The starting design was a 123-residue nanobody that sat with its CDR2 against a helix and neighbouring strand of the sulfurtransferase complex subunit TusB from Methylococcales. All structures and binding effects described here were predicted by computer, not measured in a laboratory.

Target: MGVLHLVSRSPGESLALAQCLERAGASDAVLLLEGGVYAAIKDSVLAPKLAGSMQCVTIHALAPDLRARGIAAEEVIAGVVLIEYEGFVELSILHNPIISWS

Starting nanobody: QVQLQESGGGLVQPGGSLRLSCAASGDTSNIWITGWYRQAPGHQRELVAVKYLLGYTYYTESVKGRFTISRDNARKMVYLQMNSLKPEDTAVYYCNARVFGGGGPGSGDGNYWGQGTQVTVSS

The predicted pose of the binder on its target:
């Protein structure tokens, strides 16, 4: 099974996402949650790296955390999958191990 | 290895409908996600819709309410029903599948693409 990578810190707080993207493969999923969802905004400092990585790994952002921060779906980088909690449950069932990056 | 072959593209008037098909063959037993992407001239390939193994679906905002992804597991088919088509939907549409049990960690194995089918929406 592939790895589920959880990234909870914004690019301004941590190198976690950049390090995660260096290791994630085609069988893996990346989920941005909590403050990590700021990386998915079109103008984020990691937007070019995310856009490049989407060809190889599926990138997700937790929709409840986007809404809690007032980020509209239209502000999110095209190609990022916006998932609800039921989508998060599916990712956690379909992947092993689950790794947190901070 | 998984092979993907798209069909159903063509020329259609604005407001019209098309149904794209994607036939999967080869070692299809470990597919965990299927999806449709599109690429217009001068643009990067963008996600249109995905369907996960257990049924969760996602649509990009510009197609919500107009496009429907579906899967026929018995026939190994994935479909994209496209209604209310607009000129901005003009693109090459690619089927994508990702599998568990690809190569080892860090391998690109397990990510498969079709060759694409052209959709043109024009009066």
């Amino acid at each position: 099974m592939g790895v589920l990578h959880l990234v909870s810190r914004s690019p301004g707080e941590s190198l976690a996402l950049a390090q995660c993207l260096e290791r994630a493969g085609a069988s893996d999923a990346v989920l941005l949650l909590e403050g990590g969802v700021y990386a998915a905004i079109k103008d984020s400092v990691l937007a070019p790296k995310l856009a490049g990585s989407m060809q190889c790994v599926t990138i997700h952002a937790l929709a409840p955390d986007l809404r809690a921060r007032g980020i509209a779906a239209e502000e999110v980088i095209a190609g990022v999958v916006l998932i609800e909690y039921e989508g998060f449950v599916e990712l956690s069932i379909l992947h092993n191990p689950i790794i947190s990056w901070s | 290895q998984v092979q993907l072959q798209e069909s159903g593209g063509g020329l259609v008037q604005p407001g019209g409908s098309l149904r794209l098909s994607c036939a999967a063959s080869g070692d299809t037993s470990n597919i965990w996600i299927t999806g449709w992407y599109r690429q217009a001239p001068g643009h990067q390939r963008e996600l249109v819709a995905v369907k996960y193994l257990l049924g969760y679906t996602y649509y990009t905002e510009s197609v919500k309410g107009r496009f429907t992804i579906s899967r026929d597991n018995a026939r190994k088919m994935v479909y994209l029903q496209m209604n209310s088509l607009k000129p901005e939907d003009t693109a090459v549409y690619y089927c994508n599948a990702r599998v568990f049990g690809g190569g080892g960690p860090g391998s690109g194995d397990g990510n498969y693409w079709g060759q694409g089918t052209q959709v043109t929406v024009s009066s």

Numbering ran sequentially along each chain, not by an antibody scheme. The binder's Tyr52, Leu53, Leu54 and Tyr56 gathered around target Glu90, while its Tyr58 lay along the strand. In CDR3, Arg98 and Asn111 hydrogen-bonded to the target backbone at Cys56 and Gln55.

Trial 1 made L54S/G55T/Y56W/Y58T. Leu54 had touched target Glu90, Ile93 and Leu94, Gly55 had grazed Glu90, and both tyrosines had hydrogen-bonded to the target backbone. The predicted effect on binding, judged against the starting design, was a large reduction. No reliable pose emerged, plausibly because nonpolar contacts and both tyrosine hydroxyls were removed together.

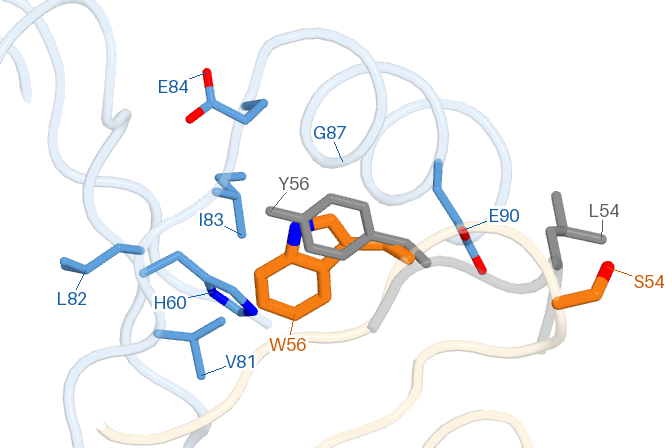
Y56W and L54S overlaid on the earlier pose, with old side chains gray, new ones orange and target residues, including Ile83, Glu84 and Glu90, blue. In every panel, a dashed line is a polar contact in that particular model; the description keeps to bonds found in a majority of the models.

Trial 2 made W32Y/I33V/L53E/S107D. Trp32 had rested on target His95 and Leu53 on target Leu94, while Ile33 and Ser107 had brushed target Thr58 and Ala26. In the model, this set seemed to hurt binding badly. Its placement was uncertain, but a glutamate near target Glu90 may have been repelled.

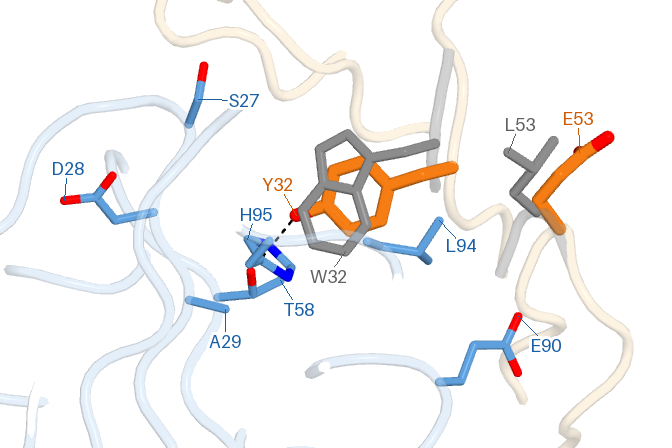
W32Y and L53E with target Thr58, Glu90, Leu94 and His95.

Trial 3 made L53S/V99A/D109W. Leu53 had also bonded through its backbone to target Glu90. Val99 and Asp109 had lightly touched target Ser27, and Asp109 target Ala26 too. The variant was predicted to behave as a weaker binder than the start. It gave no dependable pose from which to identify a cause.

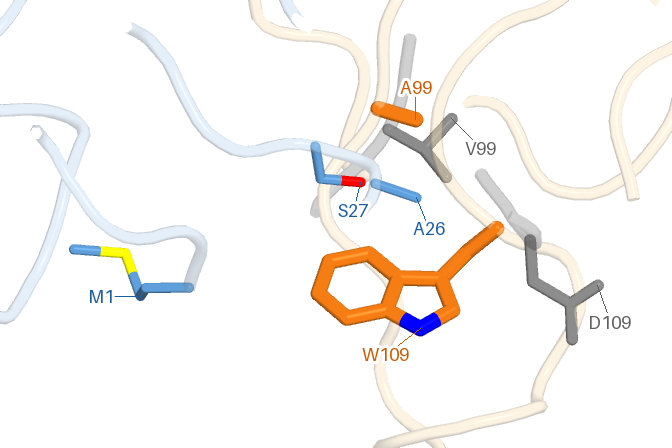
D109W and V99A with target Met1, Ala26 and Ser27.

Trial 4 made Y58I/S107T/D109W. Tyr58 had hydrogen-bonded to the backbone of target Val80 and covered Val81 and Leu82, while Ser107 and Asp109 had skimmed target Ala26. The computed effect on binding was an improvement, making this the current lead. Trp109 lay against target Ala26, Gln55 and Cys56, Ile58 only grazed the strand, and Thr107 had no stable partner. The broad indole ring may have buried enough surface to offset losses, which included the contacts of binder Phe100 with target Leu94 and binder Asn111 with target Gln55.

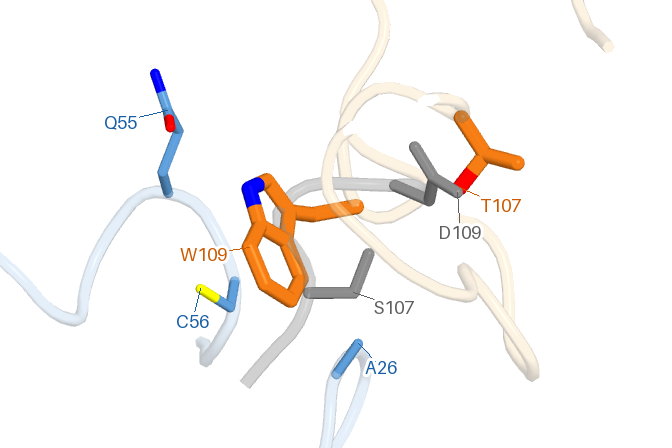
D109W and S107T with target Ala26, Gln55 and Cys56, the old binder overlaid on the new pose.

Trial 5 made T34V/I58Y. Thr34 had made no lasting contact, and Ile58 had brushed target Val81, Leu82 and Ile83. Relative to the current lead, the pair seemed to hurt predicted binding severely. The variant could not be placed reliably, leaving the loss unexplained.

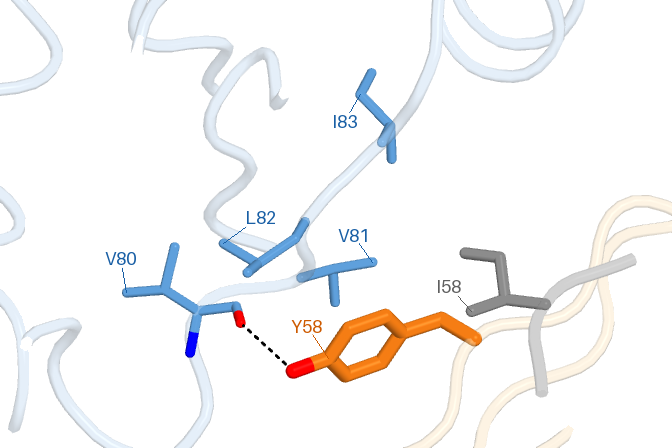
I58Y with target Val80, Val81, Leu82 and Ile83.

Trial 6 made I33L/I58Y/G104S. Ile33 had grazed target Thr58 and Ile58 the target strand, while Gly104 had no regular partner. The modelled variant behaved as a much poorer binder than the current lead. Tyr58 settled on target Val81 and Leu82, but Leu33 held no contact and binder Tyr56 stopped resting on target Glu90. The larger side chain at position 58 may have disturbed the seating of CDR2 in this background.

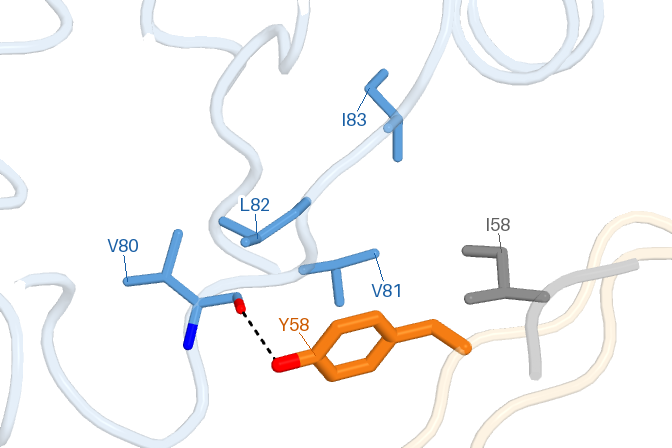
I58Y beside target residues Val80 to Ile83.

Trial 7 made L54M/G55V/G103H. Leu54 had nestled against target Glu90, Ile93 and Leu94, with Gly55 near target Glu90 and Gly103 near target Ala26. The predicted effect, judged against the current lead, was a large reduction in binding. No trustworthy pose resulted. Replacing two glycines with bulky residues could have strained the loops.

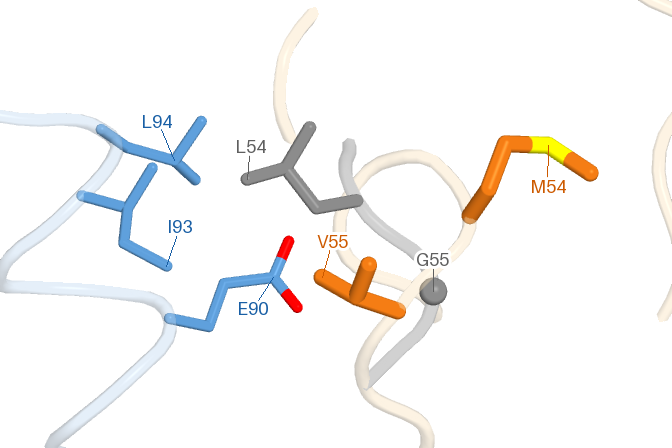
L54M and G55V overlaid on the earlier pose, with target Glu90, Ile93 and Leu94.

Trial 8 made Y52L/L54D/R98V/G103A. Tyr52 had hydrogen-bonded to target His60, and Arg98 to the backbone of target Met54. Leu54 and Gly103 had sat as before. These replacements seemed to do great harm to computed binding. The pose was unresolved, perhaps because two hydrogen-bonding side chains were lost while an aspartate faced an acidic and hydrophobic patch.

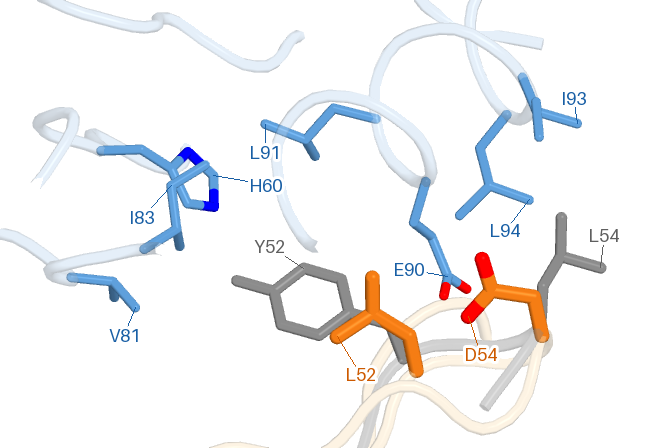
Y52L and L54D overlaid on the earlier pose, with target His60, Glu90, Ile93 and Leu94.

Trial 9 made I58Y/G104S. Ile58 had lightly met the target strand, and Gly104 had no steady contact. The variant was predicted to behave as a severely compromised binder, and its position was uncertain. The loss in trial 6 therefore could not be blamed on I33L alone.

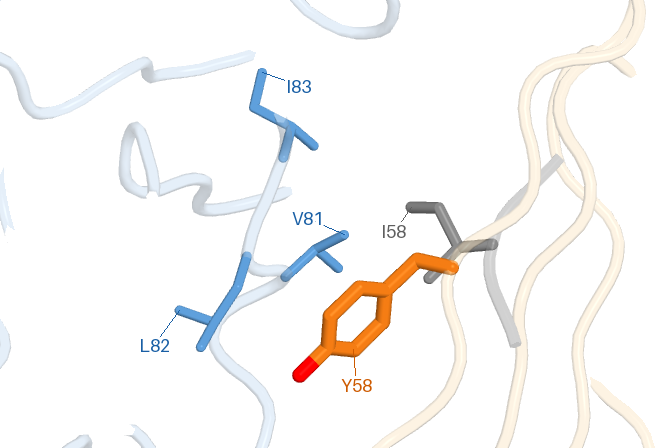
I58Y with target Val81, Leu82 and Ile83.

Trial 10 made V99A/T107S. Val99 had bonded through its backbone to target Ser27, while Thr107 had no consistent partner. The expected effect on binding was an improvement, and the variant became the current lead. Ala99 kept the bond and Ser107 remained free. Binder Phe100 regained target Leu94, and binder Asn111 its bond to target Gln55. Shedding beta-branched side chains may have let CDR3 settle, though neither replacement was tested alone.

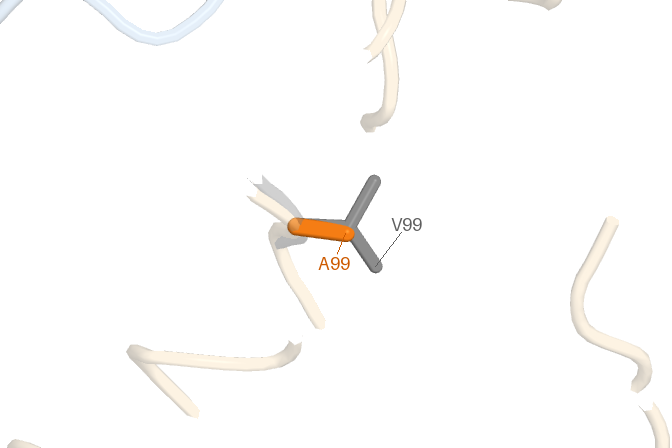
V99A, with no target residue near enough to be drawn.

Trial 11 made I33L/I58Y/G108S. The old residues had made only glancing contacts, with target Thr58, the strand and Gln55 respectively. The set seemed to hurt modelled binding greatly. Tyr58 met target Leu82 and binder Val50 gained target Val81, but Ser108 held no contact and binder Gly102 lost its backbone bond to target Ser27. Disturbance of CDR3 may have outweighed the gains.

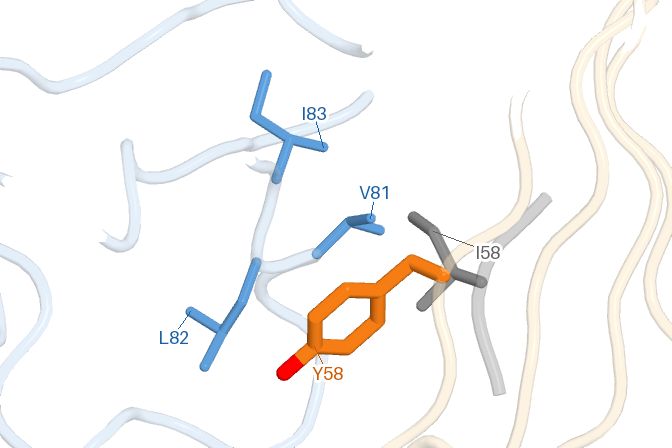
I58Y alongside target Val81, Leu82 and Ile83.

Trial 12 made Y52M/L53F/L54Y/Y56R. All four old residues had contacted target Glu90, with Tyr52 also bonded to target His60 and Tyr56 to the backbone of target Glu84. The variant behaved in the prediction as a far weaker binder than the current lead. No convincing pose was found, probably because the side chains fitting the helix all changed at once.

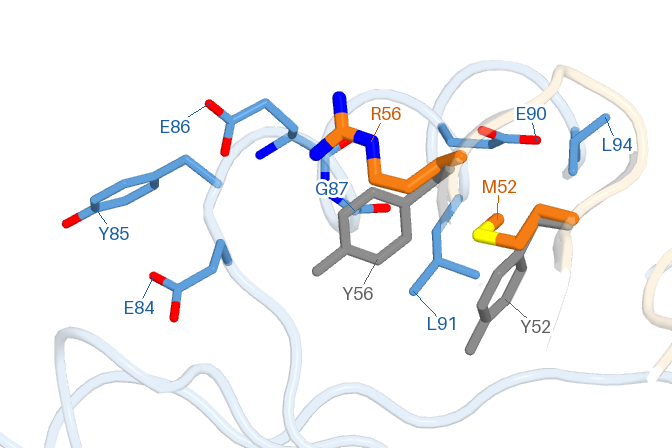
Y56R and Y52M overlaid on the earlier pose, with target Glu84, Glu86, Gly87 and Glu90.

Trial 13 made Y52M/Y56S/F100I/G102S. The tyrosines had flanked target Glu90, Phe100 had touched target Met1 and Leu94, and Gly102 had bonded to target Ser27. The computed effect, judged against the current lead, was a large drop in binding. The pose was unreliable, but losing three aromatic rings likely removed much of the contact surface.

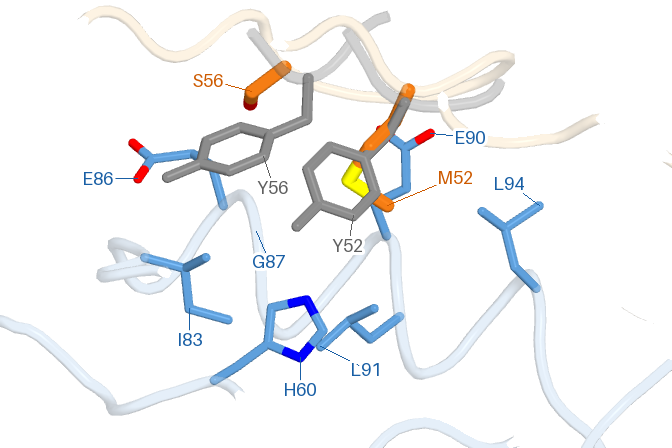
Y56S and Y52M overlaid on the earlier pose, with target His60, Ile83, Gly87 and Glu90.

Trial 14 made I33L/L53S/I58Y/G104S. Leu53 had engaged target Glu90 and Leu94, the isoleucines had skimmed target Thr58 and the strand, and Gly104 had been free. The combination seemed to help predicted binding and became the current lead. Tyr58 covered target Val81 and Leu82, Leu33 grazed target Thr58 and His60, Ser53 only brushed target Leu94, and Ser104 stayed free. Binder Tyr52 gained packing against target His60 and Gly87, and binder Leu47 against target Gly79. Binder Leu54 lost its bond to target Glu90, and binder Phe100 its contact with target Leu94.

The other three replacements had fared poorly in trial 6, so the smaller Ser53, the intervening V99A/T107S, or both may have helped accommodate them. Context evidently mattered, since the losing variant of trial 3 differed from this one only in lacking I33L and G104S.

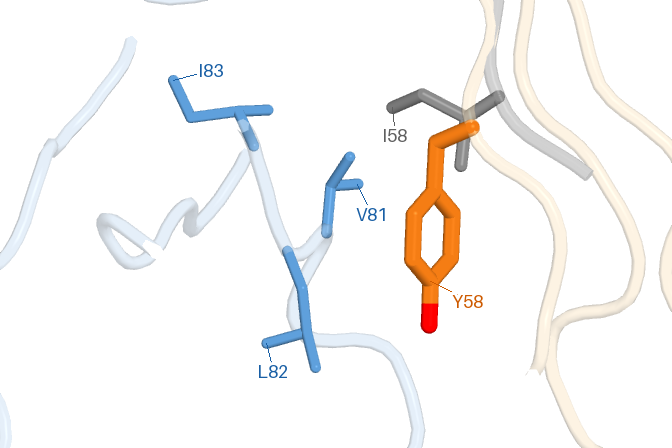
I58Y shown with target Val81, Leu82 and Ile83.

Trial 15 made G103D/N111H. Gly103 had grazed target Ala26, and Asn111 had bonded to the backbone of target Gln55. The variant was modelled as a heavily compromised binder. His111 kept that bond and binder Phe100 regained target Leu94, but Asp103 found no partner and binder Trp109 lost its backbone bond to target Ser27. A shift in CDR3 may have been responsible.

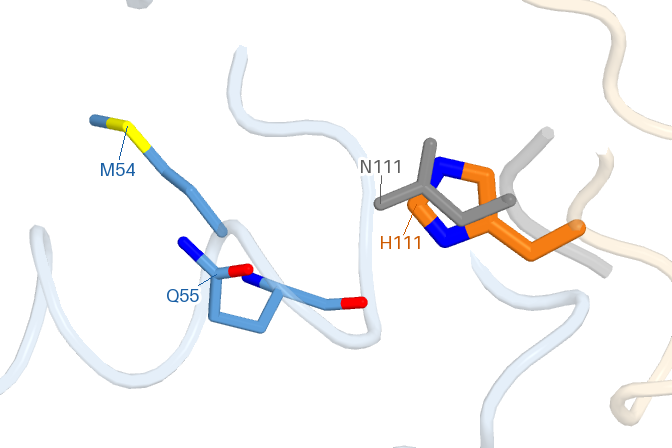
N111H with target Met54 and Gln55.

Trial 16 made A99V/G101E. Ala99 had bonded through its backbone to target Ser27, which Gly101 had lightly touched. The predicted effect on binding, judged against the current lead, was a large reduction. There was no reliable pose, though the extra bulk may have crowded CDR3.

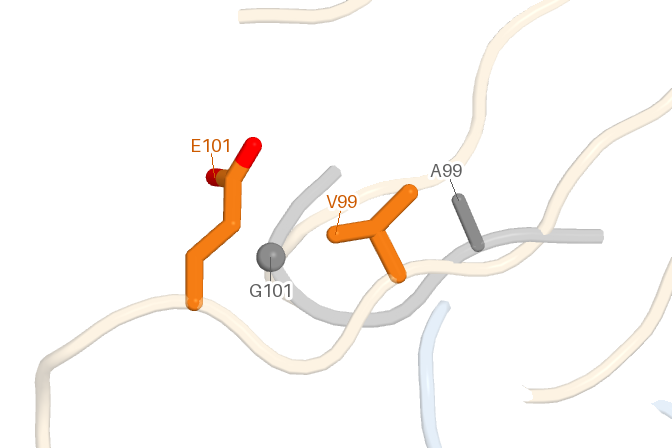
A99V and G101E, with no target residue near enough to be drawn.

The best design overall came from trial 14 and differed from the start by I33L/L53S/V99A/G104S/D109W. It was predicted to bind far better than the start, with a confidently modelled interface.

Final nanobody: QVQLQESGGGLVQPGGSLRLSCAASGDTSNIWLTGWYRQAPGHQRELVAVKYSLGYTYYTESVKGRFTISRDNARKMVYLQMNSLKPEDTAVYYCNARAFGGGSPGSGWGNYWGQGTQVTVSS

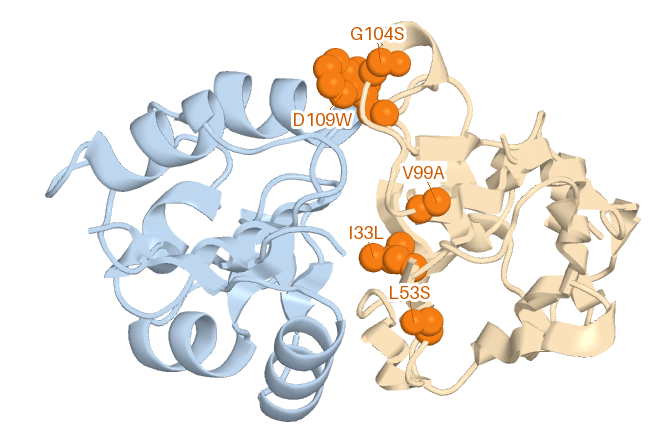
The whole final complex, with the target pale blue, the binder pale orange and side chains that differ from the start as orange spheres.

The predictions favored a binder that held two patches of TusB. At the helix and strand, they favored tyrosines at binder positions 52 and 56, whose rings lay around target Gly87 and Glu90 while their hydroxyls reached target His60 and the Glu84 backbone. Hydrophobic Leu54 covered target Ile93 and Leu94, and the CDR2 backbone bonded to target Glu90. Binder position 58 accepted isoleucine or tyrosine depending on the surrounding sequence, and aromatic Trp32 and Phe100 both met target His95.

At the second patch, the predictions favored a large aromatic at binder position 109 against target Ala26, Gln55 and Cys56, a small residue at binder position 99, backbone bonds to target Ser27, and polar Arg98 and Asn111 reaching the target backbone. They disfavored variants that replaced binder Tyr52, Leu54 or Tyr56, put acids near target Glu90, or enlarged the binder's glycines at 55, 101 to 103 or 108. Because every trial combined replacements, these preferences for single positions remained inferences.